The binder in this example covers a patch of the bacterial conjugal transfer protein TrbH that is assembled from distant parts of the chain. A stretch of strand and loop near the C-terminus forms most of it, offering small side chains and exposed backbone. Beside it lie a largely hydrophobic N-terminal helix and a second, more polar helix.

The target sequence is: MRQFALSALLVMALAGCASTAPYGNFATEPPAGLEERIATDTVKQLVTLYPPARTRFHLGQPTPDAYGSALVEALRAKGYALVEFKPGTAPQAGSPEAAAATAPGLNLHYLLDTAASPNLYRITVMVGQQSLSRAYLAQNDRVAPAGAWVRKE

The starting design, a helical minibinder of 80 residues, is: NSEDFLSPEEFKEYLKEQKKEYEEQGQEEEFIEFLMDLFEFFGGEPPEDIEEFLENEDSFEEFLEEFERVYEEFKRRQAQ

The predicted pose of the binder on its target:
Amino acid sequence: MRQFALSALLVMALAGCASTAPYGNFATEPPAGLEERIATDTVKQLVTLYPPARTRFHLGQPTPDAYGSALVEALRAKGYALVEFKPGTAPQAGSPEAAAATAPGLNLHYLLDTAASPNLYRITVMVGQQSLSRAYLAQNDRVAPAGAWVRKE
Amino acid sequence: NSEDFLSPEEFKEYLKEQKKEYEEQGQEEEFIEFLMDLFEFFGGEPPEDIEEFLENEDSFEEFLEEFERVYEEFKRRQAQ
Repeated sequence: MRQFALSALLVMALAGCASTAPYGNFATEPPAGLEERIATDTVKQLVTLYPPARTRFHLGQPTPDAYGSALVEALRAKGYALVEFKPGTAPQAGSPEAAAATAPGLNLHYLLDTAASPNLYRITVMVGQQSLSRAYLAQNDRVAPAGAWVRKE
Repeated sequence: NSEDFLSPEEFKEYLKEQKKEYEEQGQEEEFIEFLMDLFEFFGGEPPEDIEEFLENEDSFEEFLEEFERVYEEFKRRQAQ
């Protein structure tokens, strides 16, 4: 007997939390506001695991997408130190930019995608070597988590 | 696509599995938030004293019956 859409889709969505896929935002045409809500939920979880006053994140990818922009804004609002991604240019040795790039911290990556169902979205966040993922149901103008955060080393 | 939805029994078992997952992570308050969010997603109005329903197996089972009713109504609206 196949498990039905909610349970089966949730299991499939969470099974890929240490994916080999490139990091980024691969959600196609998400409902308005979805990405901002997922980003808010992400930072709420990160606050419980990584105290803002003692945590610096090094973003491992550009954040031009709606999820990434909201994530950065929410992280800064919580008081995290952030080093944003700078592609293609190594800072000169001894500059303030080189000092910031080498400061202690945790690498932060994300992957937002659509699971097997078109109404099911998954966020995967890599913090150092730890993976955090959650699935979300989206329909009309409503969004809800589809289960617990899954934490994996 | 009416077969894309969980049966009432499967839905209740899913919620029980989620309860265990949240408890294993020490996140009982987050489970309450999850239930409230999901209840509202299905168009229901979560009870004000949701924590009281989670105190024992009998009250939790009563809550699951109400949740199941809201879930079934949600499915019915999708099928029209």

Every structure and every effect on binding described here comes from computation, with nothing measured. Each variant is built on the best design so far, called the baseline, and compared with it. All mutations are in the binder.

## Variant 1: Phe74Val

Phe74, in the binder's fourth helix, only grazes the target's Gln139. The binder with Phe74Val is predicted to underperform the baseline, so phenylalanine stays.

The variant cannot be placed reliably on the target, and so light a contact hardly explains the loss. Valine is smaller and less suited to a helix, so the cost may lie in the binder's own structure.

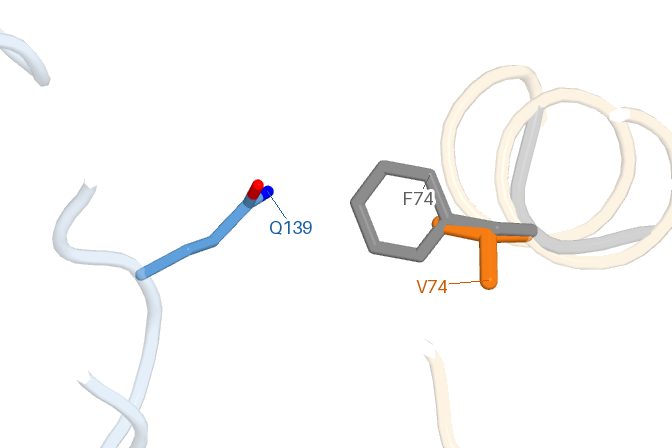
Phe74Val is laid onto the earlier design's pose near the target's Gln139, with the old side chain gray, the new one orange and target residues blue. These views use one predicted model apiece and draw its polar contacts as dashes; only those that persist from model to model count as bonds in the text.

## Variant 2: Phe41Ile

Phe41, in the binder's second helix, lies across the target's Leu137, Ala138, Gln139, Arg142, Val143 and Ala144, and makes a backbone hydrogen bond to Arg142. The Phe41Ile variant shows reduced predicted binding and is set aside.

No dependable model of the complex emerges. Isoleucine is also hydrophobic, but its compact, branched shape probably cannot cover these strands as a broad, flat ring does.

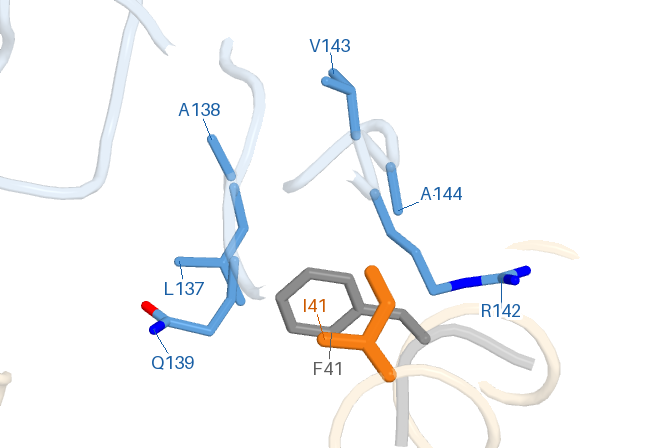
Phe41Ile is shown with the target's Leu137 to Gln139 and Arg142 to Ala144.

## Variant 3: Asp37Glu

Asp37, also in the second helix, rests against the target's Pro145. The Asp37Glu mutant is expected to bind far more avidly than the baseline, and it becomes the new baseline.

Glu37 keeps the proline contact and adds a salt bridge to the target's Arg37, which happens to share its number. Elsewhere, the binder's Glu21 now meets the target's Ala148. Because the charge is unchanged, the likely explanation is reach: an extra methylene brings the carboxylate within range of the arginine.

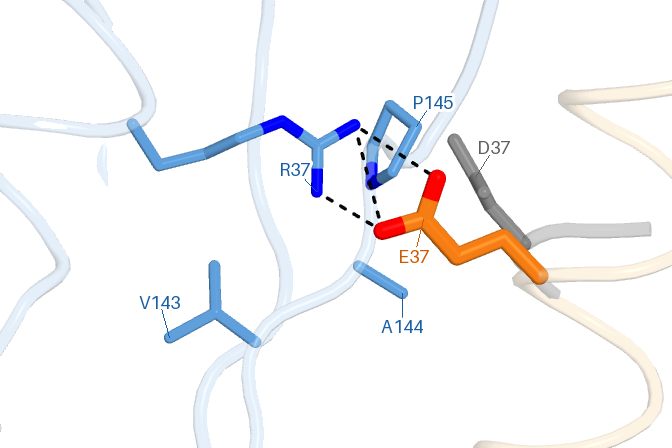
Asp37Glu is shown with the target's Arg37, Val143, Ala144 and Pro145.

## Variant 4: Gln18Leu and Gln78His

Gln18, in the binder's first helix, touches the target's Gly147 and hydrogen-bonds to the backbone of Ala148. Gln78, in the fourth helix, hydrogen-bonds to the target's Gln139. With Gln18Leu and Gln78His together, predicted binding worsens sharply, and neither is kept.

The resulting binding mode is too uncertain to read. Leucine has no polar group to offer the target's backbone, and histidine differs from glutamine in reach and geometry. Either could be responsible.

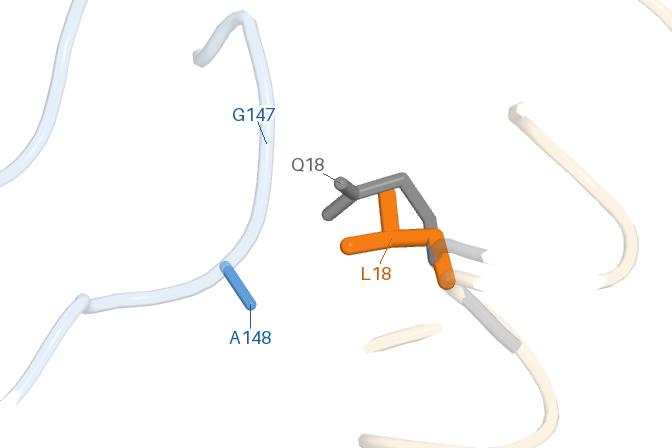
Gln18Leu is laid onto the earlier design's pose beside the target's Gly147 and Ala148.

## Variant 5: Tyr14Phe

Tyr14, in the first helix, contacts the target's Leu10 and hydrogen-bonds to the backbone of Ala146, linking the N-terminal helix with the C-terminal loop. Against the target, the Tyr14Phe variant performs far worse than the baseline in the prediction and is dropped.

Phe14 still contacts Leu10, but the bond to Ala146 is gone. The two side chains differ only by a hydroxyl, which points to that hydrogen bond as an important anchor.

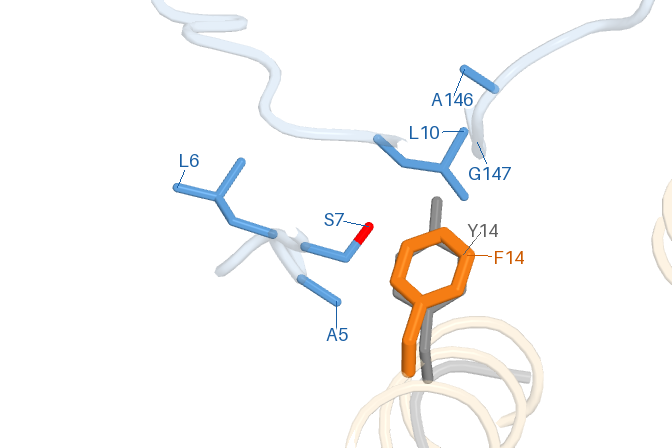
Tyr14Phe is shown with the target's Ala5 to Ser7, Leu10, Ala146 and Gly147.

## Variant 6: Glu33Tyr

Glu33, in the second helix, forms a salt bridge with the target's Lys44. Glu33Tyr is expected to weaken the complex greatly, so glutamate remains.

The model gives no trustworthy placement for this variant. Tyrosine removes the negative charge facing the lysine and adds a bulky ring, and both changes may contribute.

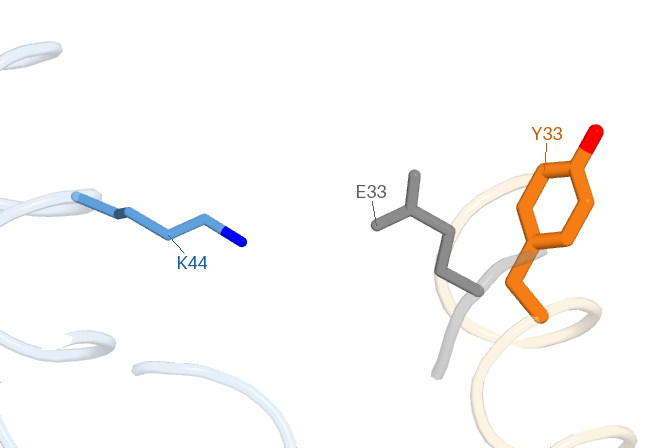
Glu33Tyr is shown beside the target's Lys44.

## Variant 7: Tyr22Phe and Asp58Glu

Tyr22, in the first helix, lies against the target's Gly147 and Ala148 and hydrogen-bonds to Arg134 and the Gly147 backbone. Asp58, in the fourth helix, has no lasting contact with the target. The binder with Tyr22Phe and Asp58Glu is predicted to outbind the baseline, and both mutations are carried forward.

Phe22 keeps the ring contacts and gives up the hydrogen bonds, while Glu58 stays out of the interface. The binder's Gln25 gains a hydrogen bond to the target's Gln45. Perhaps the hydroxyl does not repay the cost of shedding its water, or perhaps glutamate steadies the helix better than aspartate. Neither mutation is tested alone, so the credit belongs to the pair.

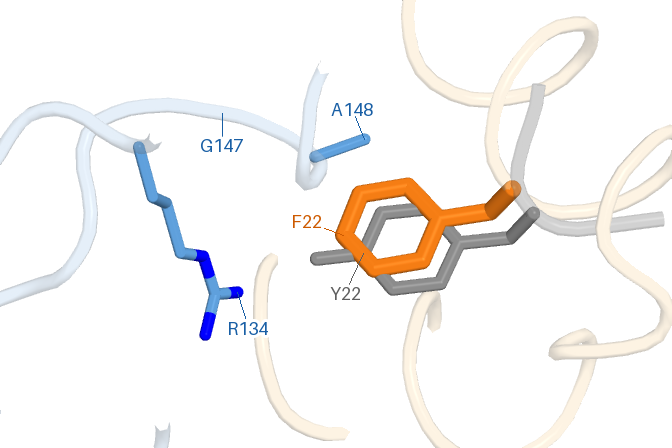
Tyr22Phe is shown with the target's Arg134, Gly147 and Ala148.

## Variant 8: Tyr14Phe and Glu45Lys

In the current baseline, Tyr14 sits against the target's Leu9 and retains its bond to the Ala146 backbone. Glu45 lies in a binder loop without a persistent target contact. The variant combining Tyr14Phe and Glu45Lys shows greatly reduced predicted binding and is discarded.

Its position on the target is unresolved. Losing the hydroxyl could account for the result, as in variant 5, so we learn little about the charge reversal at position 45.

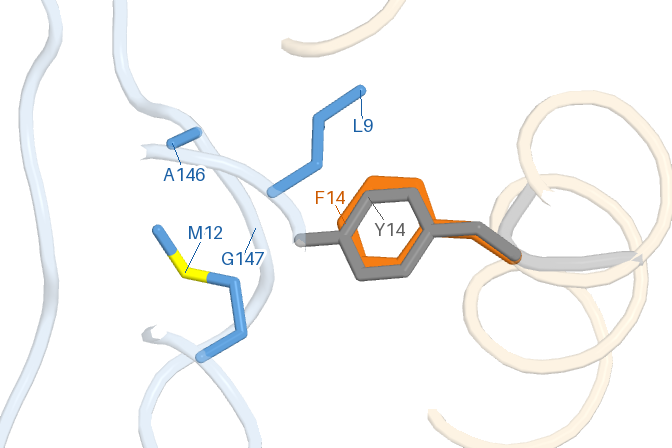
Tyr14Phe is laid onto the earlier design's pose among the target's Leu9, Met12, Ala146 and Gly147.

## Variant 9: Gln18Asn

Gln18 still touches the target's Gly147 and bonds to the Ala148 backbone. The Gln18Asn mutant, with the same amide on a shorter side chain, is expected to bind far less avidly than the baseline, which stands.

Asn18 makes the same contacts in the model, so these do not explain the loss. A shorter side chain might maintain them only under strain, and asparagine is also less favorable in a helix.

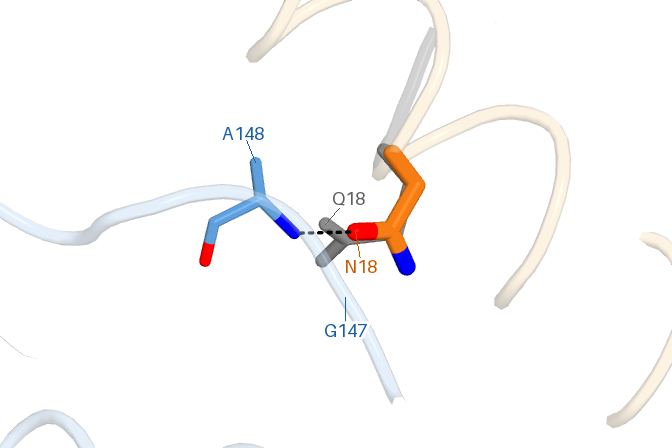
Gln18Asn is shown with the target's Gly147 and Ala148.

## Variant 10: Phe11Met and Gln18Asn

Phe11, in the first helix, leans on the target's Leu9, while Gln18 holds the loop at Gly147 and Ala148. When Phe11Met accompanies Gln18Asn, computed binding worsens greatly, and both are left behind.

No reliable bound arrangement is found. Gln18Asn is very costly by itself, so methionine at position 11 cannot be judged, except that it does not rescue the variant.

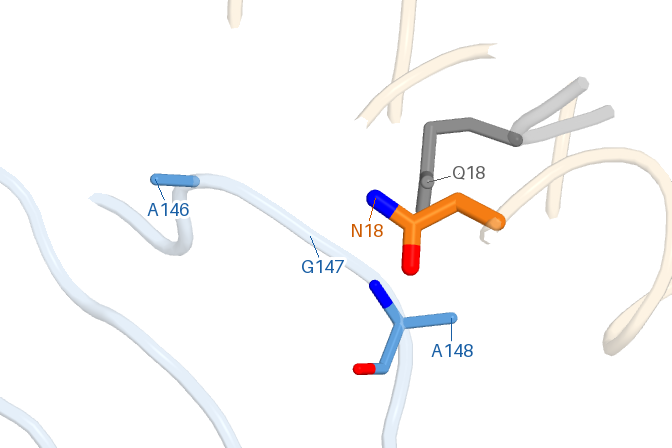
Gln18Asn is shown with the target's Ala146, Gly147 and Ala148.

## Variant 11: Phe11Leu

Here Phe11, with its contact to the target's Leu9, is changed alone. The Phe11Leu variant is predicted to perform on par with the baseline, which keeps its phenylalanine.

Leu11 makes no consistent contact with the target. The ring's contact with Leu9 therefore seems to contribute little, a reminder that touching the target does not make a residue essential.

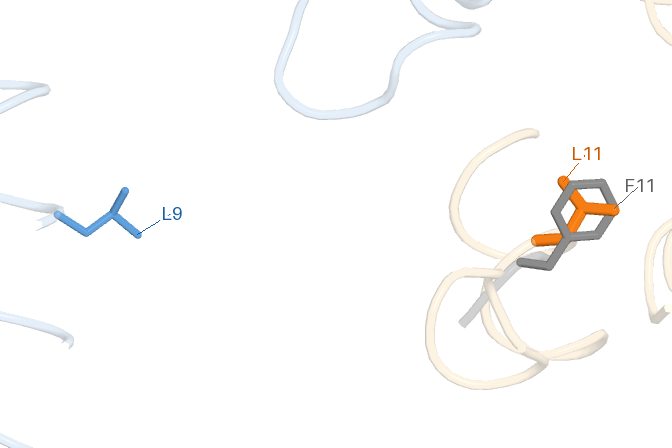
Phe11Leu is shown near the target's Leu9.

## Variant 12: Glu62Lys

Glu62, in the fourth helix, does not steadily engage the target. Glu62Lys is expected to leave the strength of the complex about unchanged, and it is not adopted.

Lys62 also stays clear of the target, which probably explains why reversing the charge is tolerated. A backbone hydrogen bond between the binder's Glu40 and the target's Arg142 disappears without evident cost.

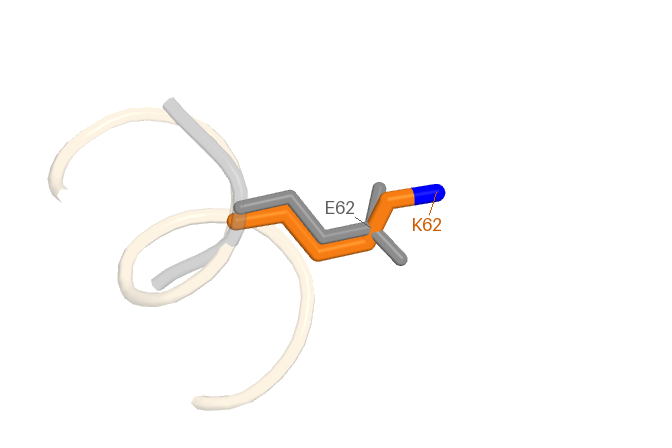
Glu62Lys is shown with no target residue close enough to be drawn.

## Variant 13: Gln18Asn and Glu68Leu

Gln18 contacts the target's Gly147 and the Ala148 backbone, whereas Glu68, in the fourth helix, has no regular partner on the target. The binder with Gln18Asn and Glu68Leu is predicted to underperform the baseline, so neither is retained.

Asn18 now only brushes the target's Ala146 to Ala148, and Leu68 remains outside the interface. The binder's Glu21 loses its contact with Ala148, and its Gln25 and Gln27 lose hydrogen bonds to the target's Gln45. This suggests a loosening around the end of the first helix. The contacts do not explain why the penalty is milder than for Gln18Asn alone.

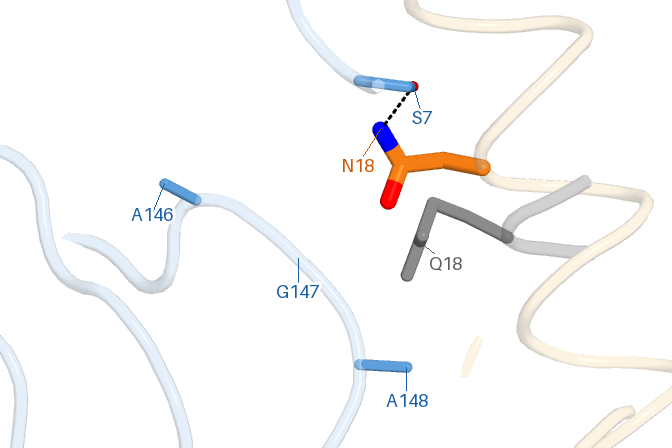
Gln18Asn is shown with the target's Ser7 and Ala146 to Ala148.

## Variant 14: Tyr14Phe

Tyr14, which bridges the target's Leu9 and the Ala146 backbone, is now mutated alone in the baseline containing Phe22 and Glu58. The Tyr14Phe variant shows much reduced predicted binding, and tyrosine stays.

The ring remains against Leu9, but the Ala146 bond is lost, along with the bond from the binder's Gln25 to the target's Gln45. Compare variant 7: the same substitution can apparently be affordable at one position and costly at another along the same helix.

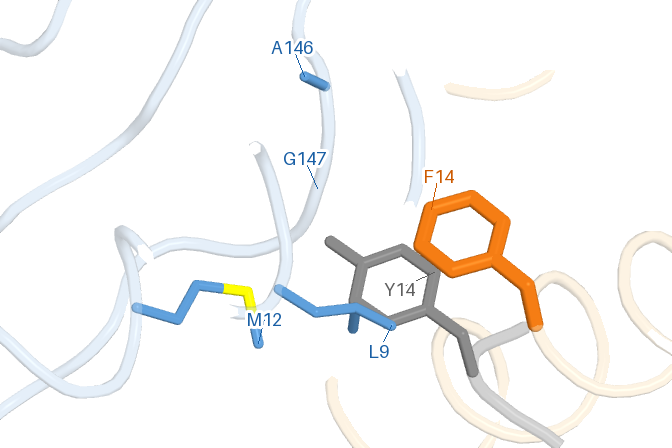
Tyr14Phe is shown with the target's Leu9, Met12, Ala146 and Gly147.

## Variant 15: Phe41Thr

Phe41 covers the target's strands at Leu137 to Gln139 and Arg142 to Ala144. The Phe41Thr mutant is expected to bind far less avidly than the baseline and is not kept.

Its docking is too uncertain to describe. Threonine, like isoleucine, branches near the backbone, but it is smaller and polar as well. Both results suggest that this surface needs broad hydrophobic cover.

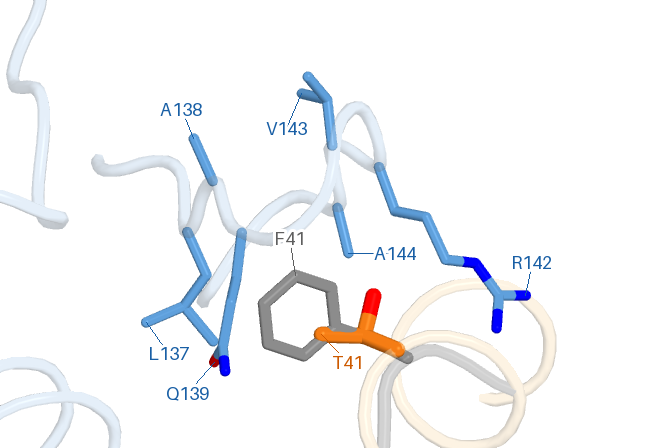
Phe41Thr is laid onto the earlier design's pose against the target's Leu137 to Gln139 and Arg142 to Ala144.

## Variant 16: Glu33Lys

In this baseline, Glu33 has only a marginal contact with the target's Lys44. With Glu33Lys, predicted binding worsens, and the baseline is unchanged.

Lys33 places a positive charge close to Lys44, so repulsion is a likely cause. The binder's Glu30 forms a salt bridge with Lys44 and its Asp4 meets the target's Arg2, perhaps softening the loss, while its Gln25 lets go of the target's Gln45. Tyrosine and lysine both remove the acid, suggesting that negative charge is useful here even without a firm salt bridge.

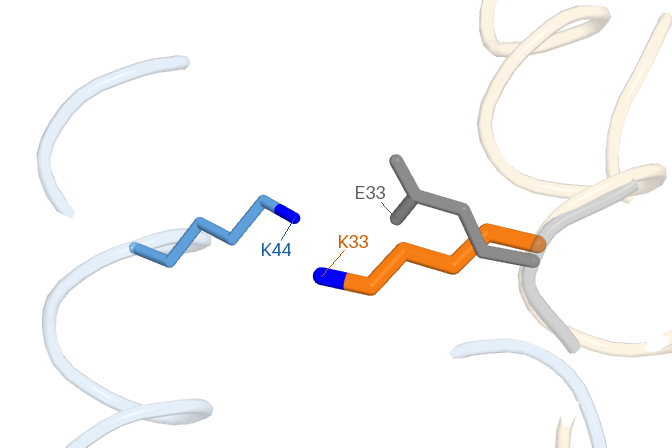
Glu33Lys is shown beside the target's Lys44.

## Variant 17: Tyr14Phe and Gln18Asn

Tyr14 and Gln18, a helical turn apart, bond to the target's backbone at Ala146 and Ala148 and touch Leu9 and Gly147, respectively. The variant with Tyr14Phe and Gln18Asn performs far worse than the baseline in the prediction and is set aside.

The model cannot settle on a credible complex. Each mutation is very costly alone, and together they probably undermine the first helix's hold on the target loop.

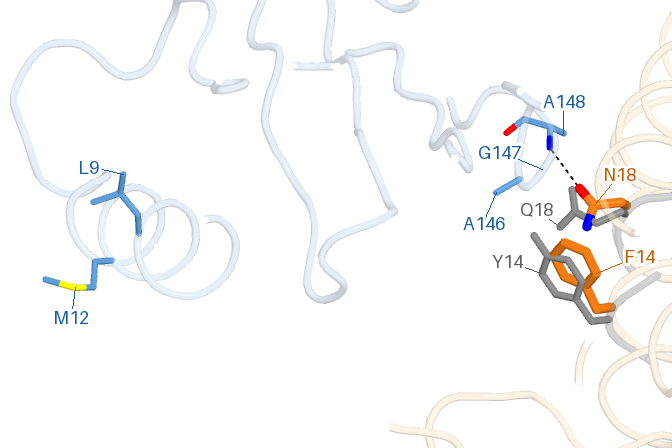
Tyr14Phe and Gln18Asn are shown with the target's Leu9, Met12 and Ala146 to Ala148.

## The resulting design and what the target asks for

The best design overall is variant 7, carrying Tyr22Phe, Asp37Glu and Asp58Glu. It is predicted to bind far better than the starting design, and its interface is modelled with confidence.

Its sequence is: NSEDFLSPEEFKEYLKEQKKEFEEQGQEEEFIEFLMELFEFFGGEPPEDIEEFLENEESFEEFLEEFERVYEEFKRRQAQ

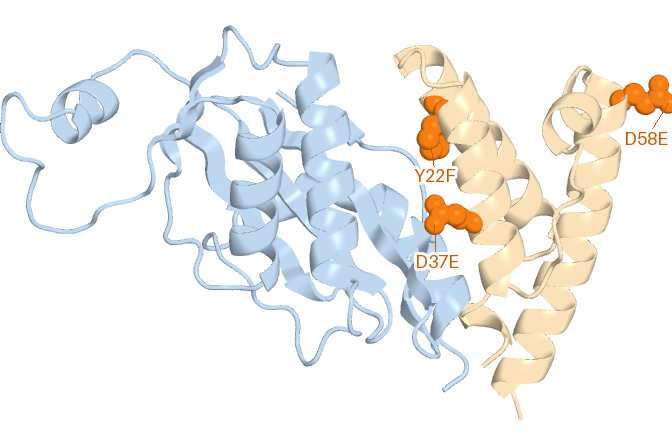
The whole final complex is shown with the target pale blue, the binder pale orange and the side chains that differ from the start as orange spheres.

The predictions favor a binder that holds the target's Ala146 to Ala148 loop by its backbone, using a tyrosine hydroxyl at position 14 and a full-length glutamine at 18. Phenylalanine at 22 suits the same loop, at least alongside Glu58. The binder's Phe34 also lies against this region, and its N-terminal residues meet the target's leucine-rich helix, but these contacts are untested.

On the neighboring strands, the predictions favor a broad aromatic ring at binder position 41. Toward the target's basic residues they favor acids: glutamate at 37, long enough to reach Arg37, and glutamate at 33, near Lys44. Phenylalanine is preferred to valine at 74, while position 11 tolerates leucine and position 62 tolerates lysine.

The changes to avoid, by these predictions, are removing the hydroxyl at 14, shortening the amide side chain at 18, putting a smaller branched residue at 41, and replacing the acid at 33 with a bulky or positive side chain.